The target is a WYL domain-containing protein from Alphaproteobacteria.

Target sequence: MDDTRLKLMEAIARKRLVTAHYNGQVLTLAPHLLFERRGDLFISALNLGKSWRSDEDPRLGHFKLDGLASIELSEDEFAPLPGFEPAPPREEDTPLLGV

Starting minibinder sequence: SEEEELRRRARELAEENPDATFEELERAFVDIFFEVKGLPPPTPEQKRNIVRFFRRIGYLPLKLEPFVEARRRELAAAAQ

This is the structural model for those sequences.
Amino acid sequence: MDDTRLKLMEAIARKRLVTAHYNGQVLTLAPHLLFERRGDLFISALNLGKSWRSDEDPRLGHFKLDGLASIELSEDEFAPLPGFEPAPPREEDTPLLGV
Amino acid sequence: SEEEELRRRARELAEENPDATFEELERAFVDIFFEVKGLPPPTPEQKRNIVRFFRRIGYLPLKLEPFVEARRRELAAAAQ
């Protein structure tokens, strides 16, 4: 069983932060949307480690699940970004679960 | 444990609903999953998408389908 993908679904449903390994780095993510594109699974998530300019609104990144490893739920919760709508990045994408 | 409860509920679901379609059992199992985990209930649209997700990752074949198949074999044997 692939518990990693169930952890991401649970994190979205509970609005919990996750930690994950991506490109040799440990990220802390606030996952907002799980979606599918051409048979691949993705999340739209805020990377809490990213810095934003004072005149810039934080933006969700798109992470392919195959590129994420060692996913663990945090006990810390997050509030969804203001104005977030659970729509996938592209028309062809299929939303599966959003905050 | 939650996994033991989910296993028990999946068995009961299959055994107690011999006339239900597999699709109906899948949707009911998603409701049970959210209930057992203490998650907010999914909307009907979310439930359909979660069923597709659970099928894709192999969760429904692992956790539900064996009970449904076993129950159907029992009923087929009893009818002979």
């Amino acid at each position: 069983m692939d518990d990693t993908r169930l952890k991401l679904m649970e994190a979205i449903a509970r609005k919990r932060l996750v930690t994950a390994h991506y490109n040799g780095q440990v990220l802390t993510l606030a996952p907002h949307l799980l979606f599918e594109r051409r048979g691949d699974l993705f999340i739209s998530a805020l990377n809490l480690g990213k810095s934003w300019r004072s005149d810039e609104d934080p933006r969700l990144g798109h992470f392919k699940l195959d590129g994420l490893a060692s996913i663990e739920l945090s006990e810390d919760e997050f509030a969804p970004l203001p104005g977030f709508e659970p729509a996938p990045p592209r028309e062809e994408d299929t939303p599966l679960l959003g905050v | 444990s939650e996994e033991e409860e989910l296993r028990r509920r999946a068995r009961e679901l299959a055994e107690e609903n011999p006339d239900a379609t597999f699709e109906e059992l899948e949707r009911a199992f998603v409701d049970i999953f959210f209930e057992v985990k203490g998650l907010p209930p999914p909307t009907p649209e979310q439930k359909r998408n979660i069923v597709r997700f659970f099928r894709r990752i192999g969760y429904l074949p692992l956790k539900l389908e064996p009970f449904v198949e076993a129950r159907r074999r029992e009923l087929a044997a009893a009818a002979q």

However plausible, the structures and binding effects described here were computed, not measured.

## Trial 1: Positions 1 and 53

There was reason to expect that changing the binder's Ser1 to Met and Phe53 to Tyr made binding weaker than in the starting design. Ser1 had no lasting contact, whereas Phe53 nestled against target Arg5, Met9, Leu34, Leu41 and Leu96. The variant could not be placed confidently, but a hydroxyl may have suited that largely greasy patch poorly.

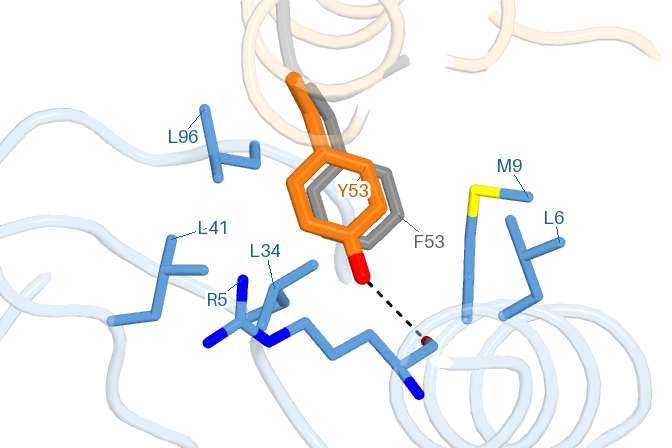
Binder Phe53 to Tyr, with the old side chain gray, the new one orange, and target Arg5, Leu6, Met9, Leu34, Leu41 and Leu96 blue. Only one of the repeated predictions is pictured each time, with dashes for its possible hydrogen bonds; the text follows the consensus of the predictions, so the two can differ.

## Trial 2: Positions 53 and 62

Predicted affinity following Phe53 to Leu and Leu62 to Gly decreased relative to the running best, still the starting binder. No reliable pose emerged. Leucine may have filled Phe53's space less well, while glycine removed the side chain that had touched target Met1 and could have loosened the binder's fourth helix.

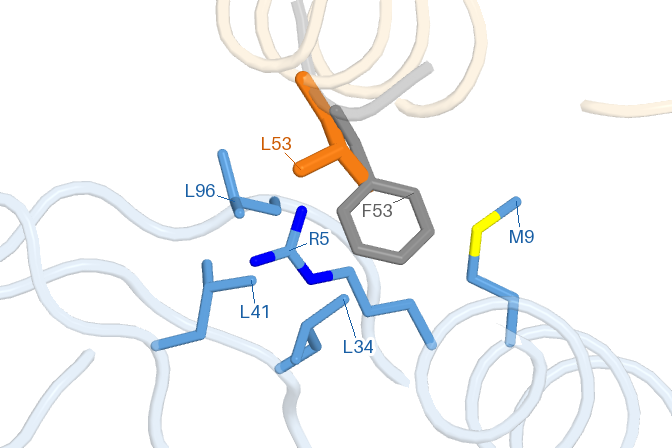
Binder Phe53 to Leu, beside target Arg5, Met9, Leu34, Leu41 and Leu96.

## Trial 3: Positions 53, 56 and 59

Consider Phe53 to Glu, Arg56 to Lys and Tyr59 to Phe, which together worsened predicted binding. Binder Arg56 had formed a salt bridge with target Glu36 and a hydrogen bond to the backbone of target Gly39, while binder Tyr59 leaned on target Leu6. The new contacts were uncertain, though burying glutamate's charge in a hydrophobic patch was a likely cost.

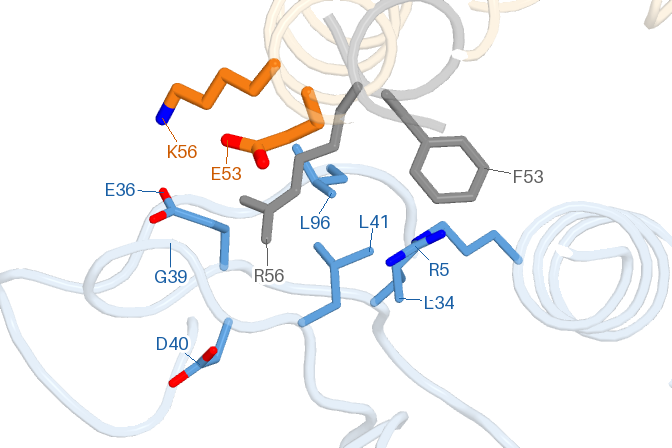
Binder Phe53 to Glu and Arg56 to Lys, near target Leu34, Glu36, Gly39 and Leu41.

## Trial 4: Positions 39 and 62

Changing the binder's Leu39 to Asp and Leu62 to Phe was expected to weaken binding. Leu39, in a loop, had rested against target Ala13 and Arg14, and Leu62 against target Met1. Aspartate can pair with arginine, but there was no trustworthy pose to support such a bridge. Losing leucine's nonpolar surface may have mattered more.

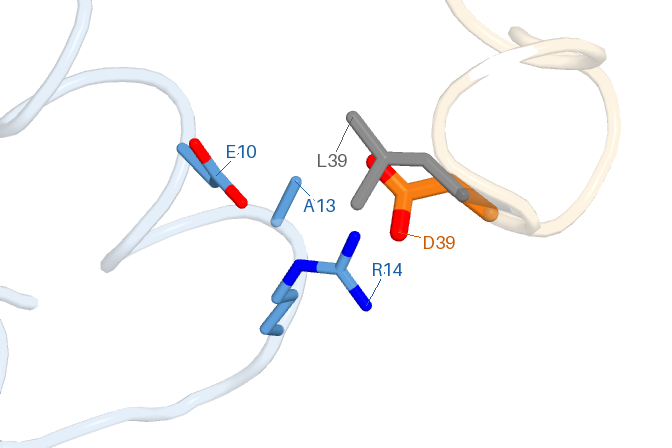
Binder Leu39 to Asp, overlaid on the earlier pose beside target Glu10, Ala13 and Arg14.

## Trial 5: Positions 49, 52 and 56

After Asn49 to Ile, Arg52 to Tyr and Arg56 to His, all in the binder's third helix, modelled affinity fell. Asn49 had hydrogen-bonded to the backbone of target Pro95, and Arg52 had grazed target Thr94. The new arrangement was unresolved, but isoleucine's side chain cannot form that bond, and the shorter, mostly neutral histidine was probably a poor partner for target Glu36.

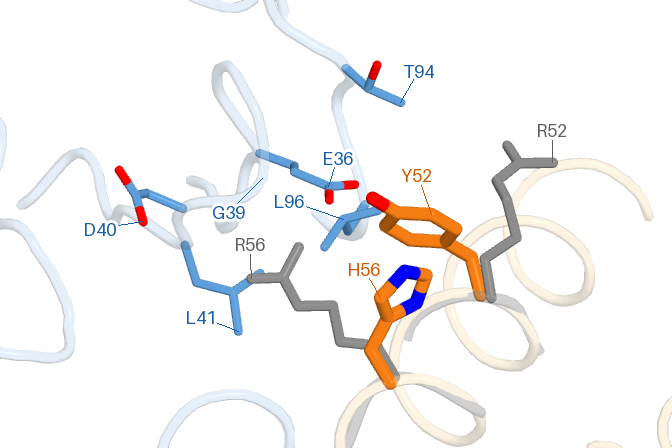
Binder Arg56 to His and Arg52 to Tyr, overlaid on the earlier pose near target Glu36, Gly39 and Thr94.

## Trial 6: Positions 15, 30 and 52

Take Glu15 to Arg, Val30 to Ile and Arg52 to Glu, which lowered the binder's predicted affinity. Glu15 and Val30 had made no consistent contact, and Arg52 had only brushed target Thr94. With the variant's placement also uncertain, the contacts did not explain this loss.

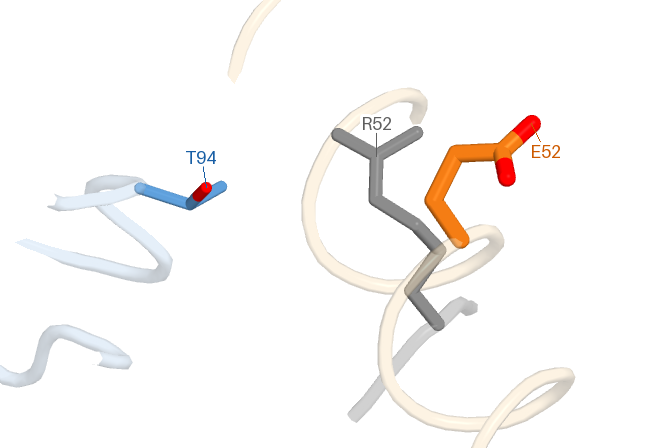
Binder Arg52 to Glu, beside target Thr94.

## Trial 7: Positions 39 and 40

There were grounds to expect that Leu39 to Gln and Pro40 to Ile made binding weaker. In this binder loop, Leu39 had covered target Ala13 and Arg14, with Pro40 just reaching the same alanine. The variant had no dependable pose. A more polar residue at 39 or the loss of proline's rigidity could have been responsible.

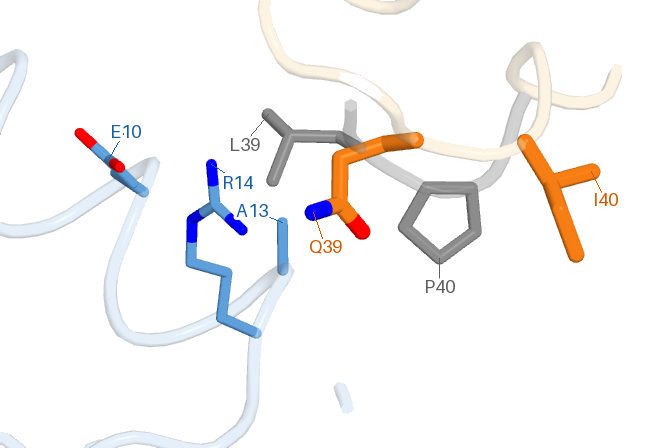
Binder Leu39 to Gln and Pro40 to Ile, overlaid on the earlier pose beside target Glu10, Ala13 and Arg14.

## Trial 8: Positions 50 and 52

Computed affinity following Ile50 to Phe and Arg52 to Leu dropped far below that of the running best. Binder Ile50 had lightly touched target Met9, Leu96 and Leu97, and binder Arg52 had skimmed target Thr94. Light contact need not mean spare room, and the ring may have crowded the interface, though no clear pose was available to confirm it.

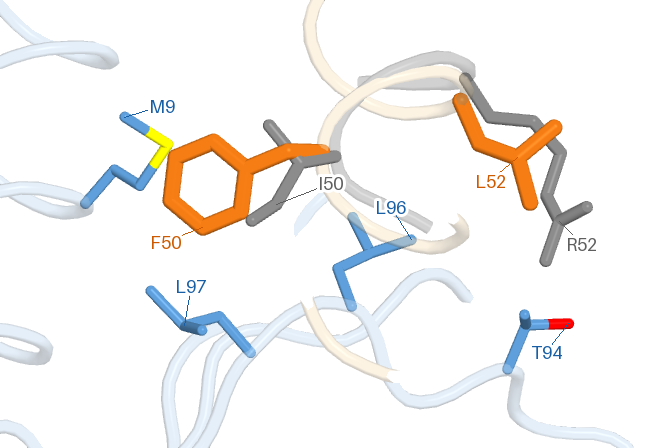
Binder Ile50 to Phe and Arg52 to Leu, overlaid on the earlier pose near target Met9, Thr94, Leu96 and Leu97.

## Trial 9: Positions 33 and 39

Consider Phe33 to Arg and Leu39 to Phe, which greatly worsened predicted binding. Phe33, in the binder's second helix, had lain against target Met9. The variant's contacts could not be established, but arginine presumably brought charge to a nonpolar contact, and phenylalanine may have been too bulky beside target Ala13 and Arg14.

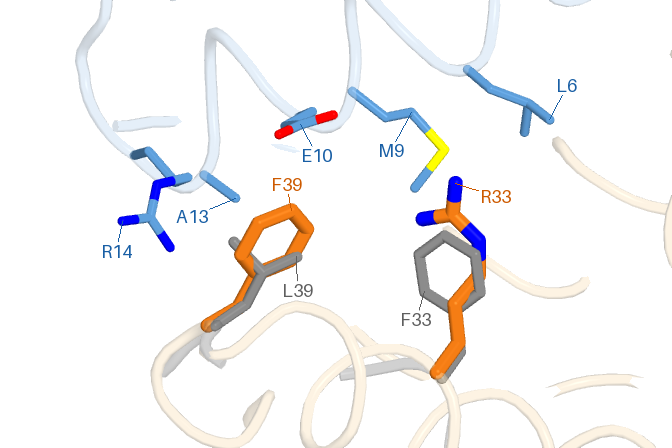
Binder Leu39 to Phe and Phe33 to Arg, near target Met9, Ala13 and Arg14.

## Trial 10: Positions 15 and 33

There was reason to expect that Glu15 to Arg and Phe33 to Tyr made binding stronger. Binder Tyr33 kept the contact with target Met9, and its neighbour Phe34 now met that methionine too. Position 15 had no steady contact before or after. Keeping an aromatic ring while subtly shifting the packing may have helped, although neither substitution was tested alone. Both were carried into the new running best.

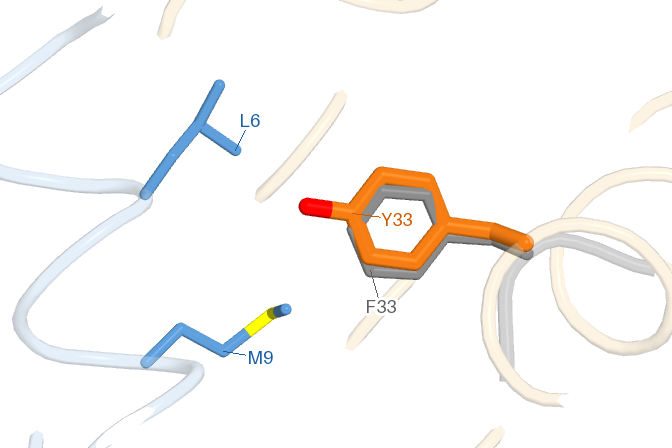
Binder Phe33 to Tyr, beside target Leu6 and Met9.

## Trial 11: Positions 39 and 53

With Leu39 to Gln and Phe53 to Glu, the binder's predicted affinity fell steeply from the new running best. Leu39 had contacted target Ala13 and Arg14, and Phe53 target Arg5, Met9, Leu34 and Leu96. No convincing pose remained, plausibly because two hydrophobic contact points had turned polar at once.

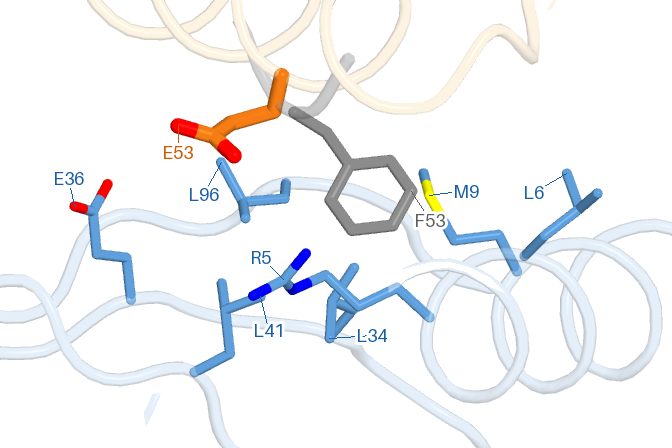
Binder Phe53 to Glu, among target Arg5, Met9, Leu34, Leu41 and Leu96.

## Trial 12: Positions 50, 56 and 57

Take Ile50 to Met, Arg56 to Lys and Ile57 to Val, which left modelled binding much weaker. Binder Ile50 had pressed against target Leu97, and binder Ile57 against target Arg5 and Leu6. The new geometry was uncertain. Valine offers less surface, and lysine, despite keeping the charge, may not have engaged both target Glu36 and Gly39 as arginine had.

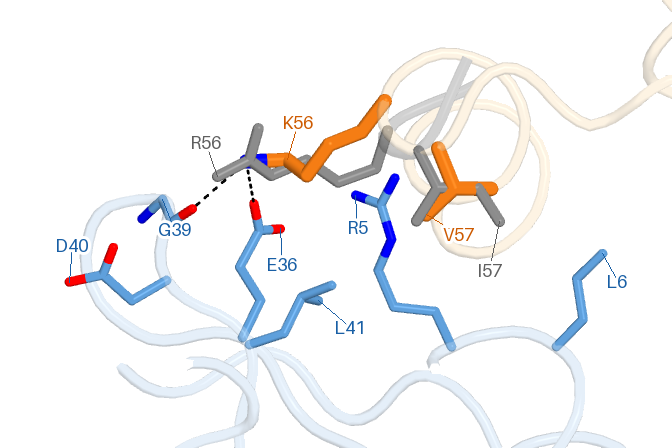
Binder Arg56 to Lys and Ile57 to Val, near target Arg5, Leu6, Glu36 and Gly39.

## Trial 13: Positions 52, 54 and 56

Changing the binder's Arg52 to Phe, Phe54 to Tyr and Arg56 to Leu was expected to weaken binding substantially. Arg52 had made only glancing contacts, while Phe54 sat against target Leu6 and Met9. The variant could not be positioned reliably. Likely costs included a hydroxyl beside those nonpolar residues and the loss of Arg56's salt bridge to target Glu36.

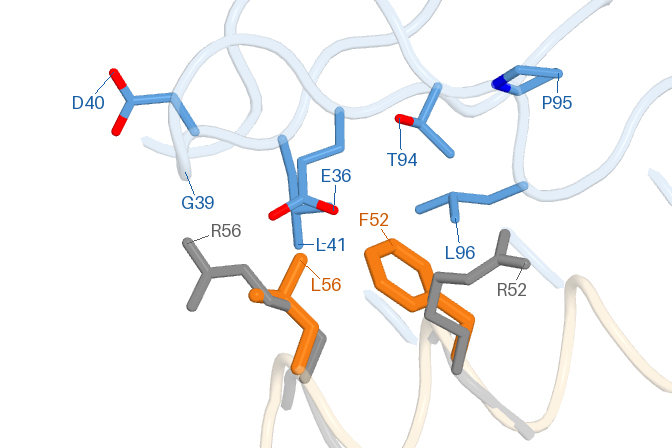
Binder Arg56 to Leu and Arg52 to Phe, overlaid on the earlier pose near target Glu36, Gly39, Thr94 and Leu96.

## Trial 14: Positions 49 and 53

Predicted affinity after Asn49 to Glu and Phe53 to Tyr decreased sharply. Both original binder residues had touched target Leu96, with Phe53 also reaching target Arg5, Met9 and Leu34. The new contacts were unclear, but added polarity around that leucine may have been unwelcome. As in trial 1, tyrosine's own share could not be separated out.

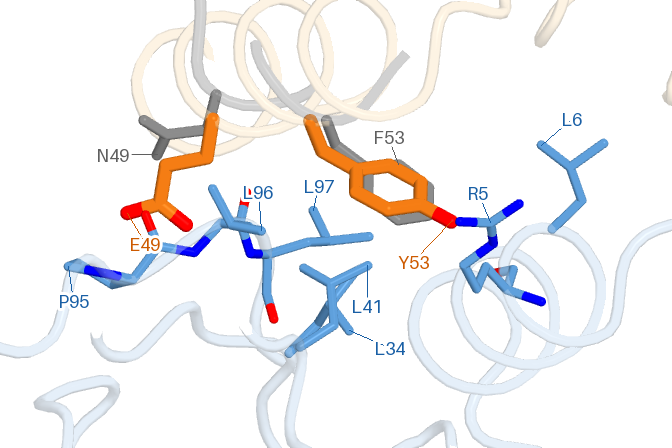
Binder Phe53 to Tyr and Asn49 to Glu, overlaid on the earlier pose near target Leu34, Leu41, Pro95 and Leu96.

## Trial 15: Positions 53 and 54

Consider Phe53 to Met and Phe54 to Met, which together improved predicted binding. Binder Met53 lay against target Leu41 and Leu96, giving up the ring's contacts with target Arg5, Met9 and Leu34. Binder Met54 kept target Leu6 but not Met9. Elsewhere in the binder, Lys37 gained a salt bridge with target Glu10, while Ile57 lost touch with target Leu6 and Leu62 with target Met1.

Methionine is nonpolar, unbranched and flexible, so it may have fitted position 53 in a way that the rings, branched leucine and charged glutamate could not. Both substitutions joined the running best.

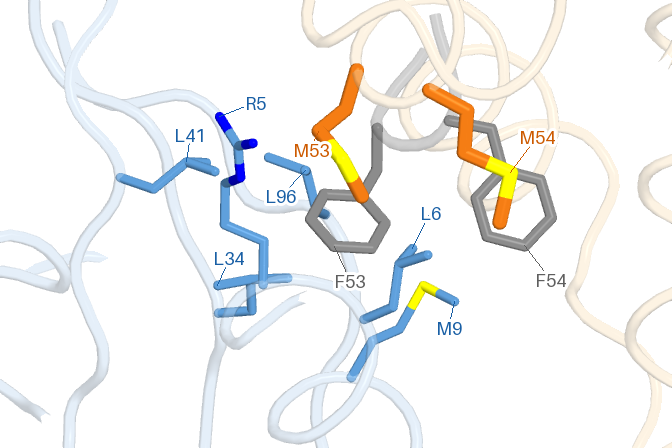
Binder Phe53 to Met and Phe54 to Met, among target Leu6, Met9, Leu41 and Leu96.

## Trial 16: Positions 34 and 56

There were grounds to expect that Phe34 to Leu and Arg56 to Leu made binding far weaker. Binder Phe34 had rested on target Met9, and binder Arg56 had still held target Glu36 and Gly39. No credible pose was found. Leucine cannot reproduce arginine's polar bonds, and at position 34 it may have fallen short of the methionine.

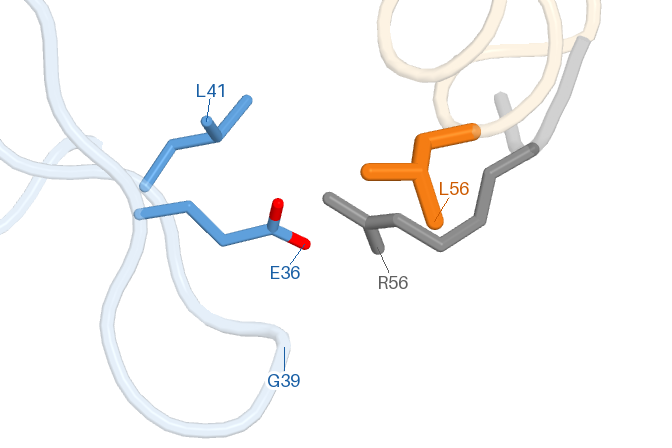
Binder Arg56 to Leu, overlaid on the earlier pose beside target Glu36, Gly39 and Leu41.

## Trial 17: Positions 22, 51 and 71

Following Phe22 to Leu, Val51 to Ala and Arg71 to Tyr, the binder's computed affinity increased. None of these positions, in its second, third and fourth helices, consistently touched the target before or after. Yet binder Phe34 gained contact with target Leu97, Ile50 with target Leu96, and Met53 with target Leu6, while binder Gln46 let go of target Leu97. Repacking within the binder may have adjusted how its helices met the target. All three substitutions were kept.

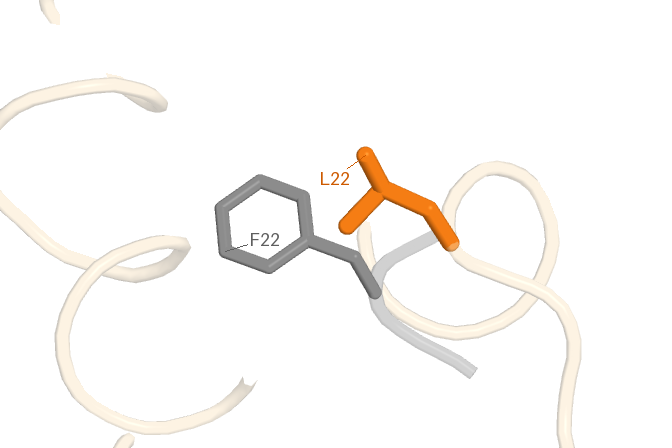
Binder Phe22 to Leu, with no target residue close enough to be drawn.

## Trial 18: Positions 33, 37 and 56

Take Tyr33 to Phe, Lys37 to Asn and Arg56 to Thr, which severely reduced the binder's predicted affinity. Tyr33 had contacted target Met9, and Lys37 had formed a backbone hydrogen bond with target Arg14. By now Arg56 only grazed target Glu36 and Gly39, so a lost salt bridge was not an obvious cause. Without a reliable pose, the contacts left the size of the drop unexplained.

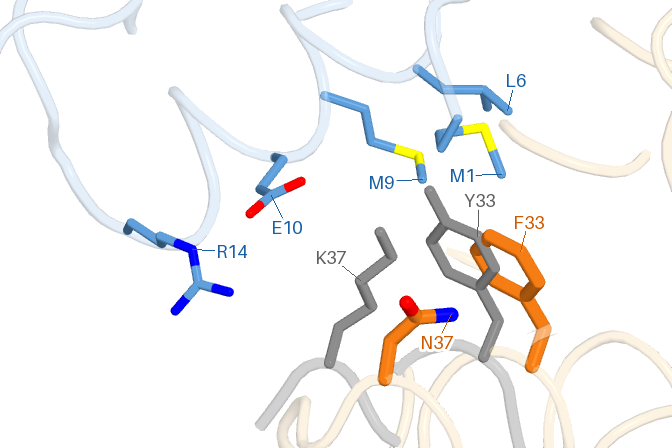
Binder Lys37 to Asn and Tyr33 to Phe, overlaid on the earlier pose near target Met9, Glu10 and Arg14.

## Trial 19: Positions 34, 37 and 40

Changing the binder's Phe34 to Ile, Lys37 to Asn and Pro40 to Leu was expected to make binding much weaker. Phe34 had spanned target Met9 and Leu97, Lys37 had bonded to target Arg14, and Pro40 had brushed target Ala13. The variant's placement was uncertain. Isoleucine may have lacked the ring's reach, and the other substitutions could have disturbed the second helix and the loop after it.

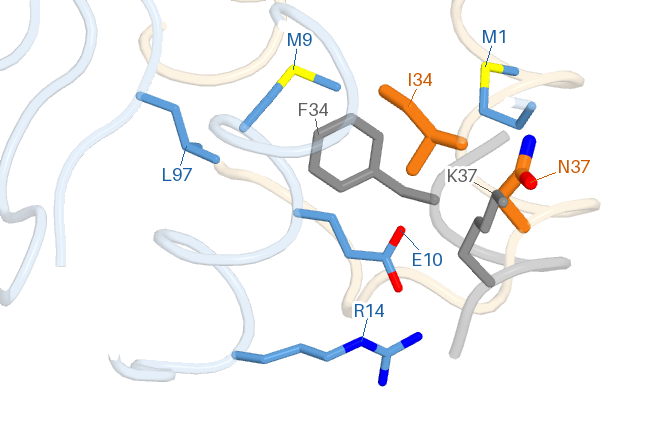
Binder Lys37 to Asn and Phe34 to Ile, overlaid on the earlier pose near target Met9, Glu10, Arg14 and Leu97.

## The resulting design

The overall best came from trial 17 and was predicted to bind far better than the starting binder. It carried Glu15 to Arg, Phe22 to Leu, Phe33 to Tyr, Val51 to Ala, Phe53 to Met, Phe54 to Met and Arg71 to Tyr.

Final sequence: SEEEELRRRARELARENPDATLEELERAFVDIYFEVKGLPPPTPEQKRNIARMMRRIGYLPLKLEPFVEAYRRELAAAAQ

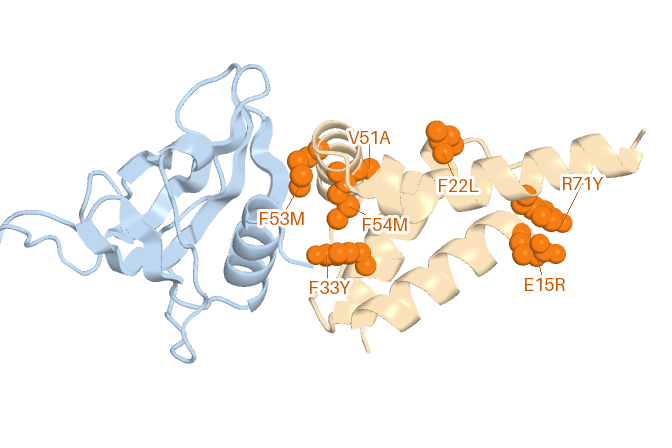
The whole final complex, with the target pale blue, the binder pale orange, and side chains that differ from the start as orange spheres.

## What this target wants

The predictions favored a closely fitted nonpolar surface over target Leu6, Met9, Leu41, Leu96 and Leu97. The binder supplied it with aromatic rings at 33 and 34, flexible methionines at 53 and 54, isoleucines at 50 and 57, and tyrosine at 59. Binder Leu39 extended that surface to target Ala13 and Arg14.

Around this core, the favored designs kept binder Lys37 and Asn49, which finished hydrogen-bonded to target Arg14 and Pro95 respectively. They also kept Arg56: every variant replacing it fared worse, although its salt bridge to target Glu36 had faded by the end.

Because substitutions always came in groups, advice on single positions remains an inference. The predictions argued against charge at binder positions 33, 39 and 53, tyrosine at 53 or 54, a ring at 39 or 50, and smaller side chains at 34 or 57. They favored keeping the central contacts hydrophobic and tuning their shape, including through positions that did not touch the target.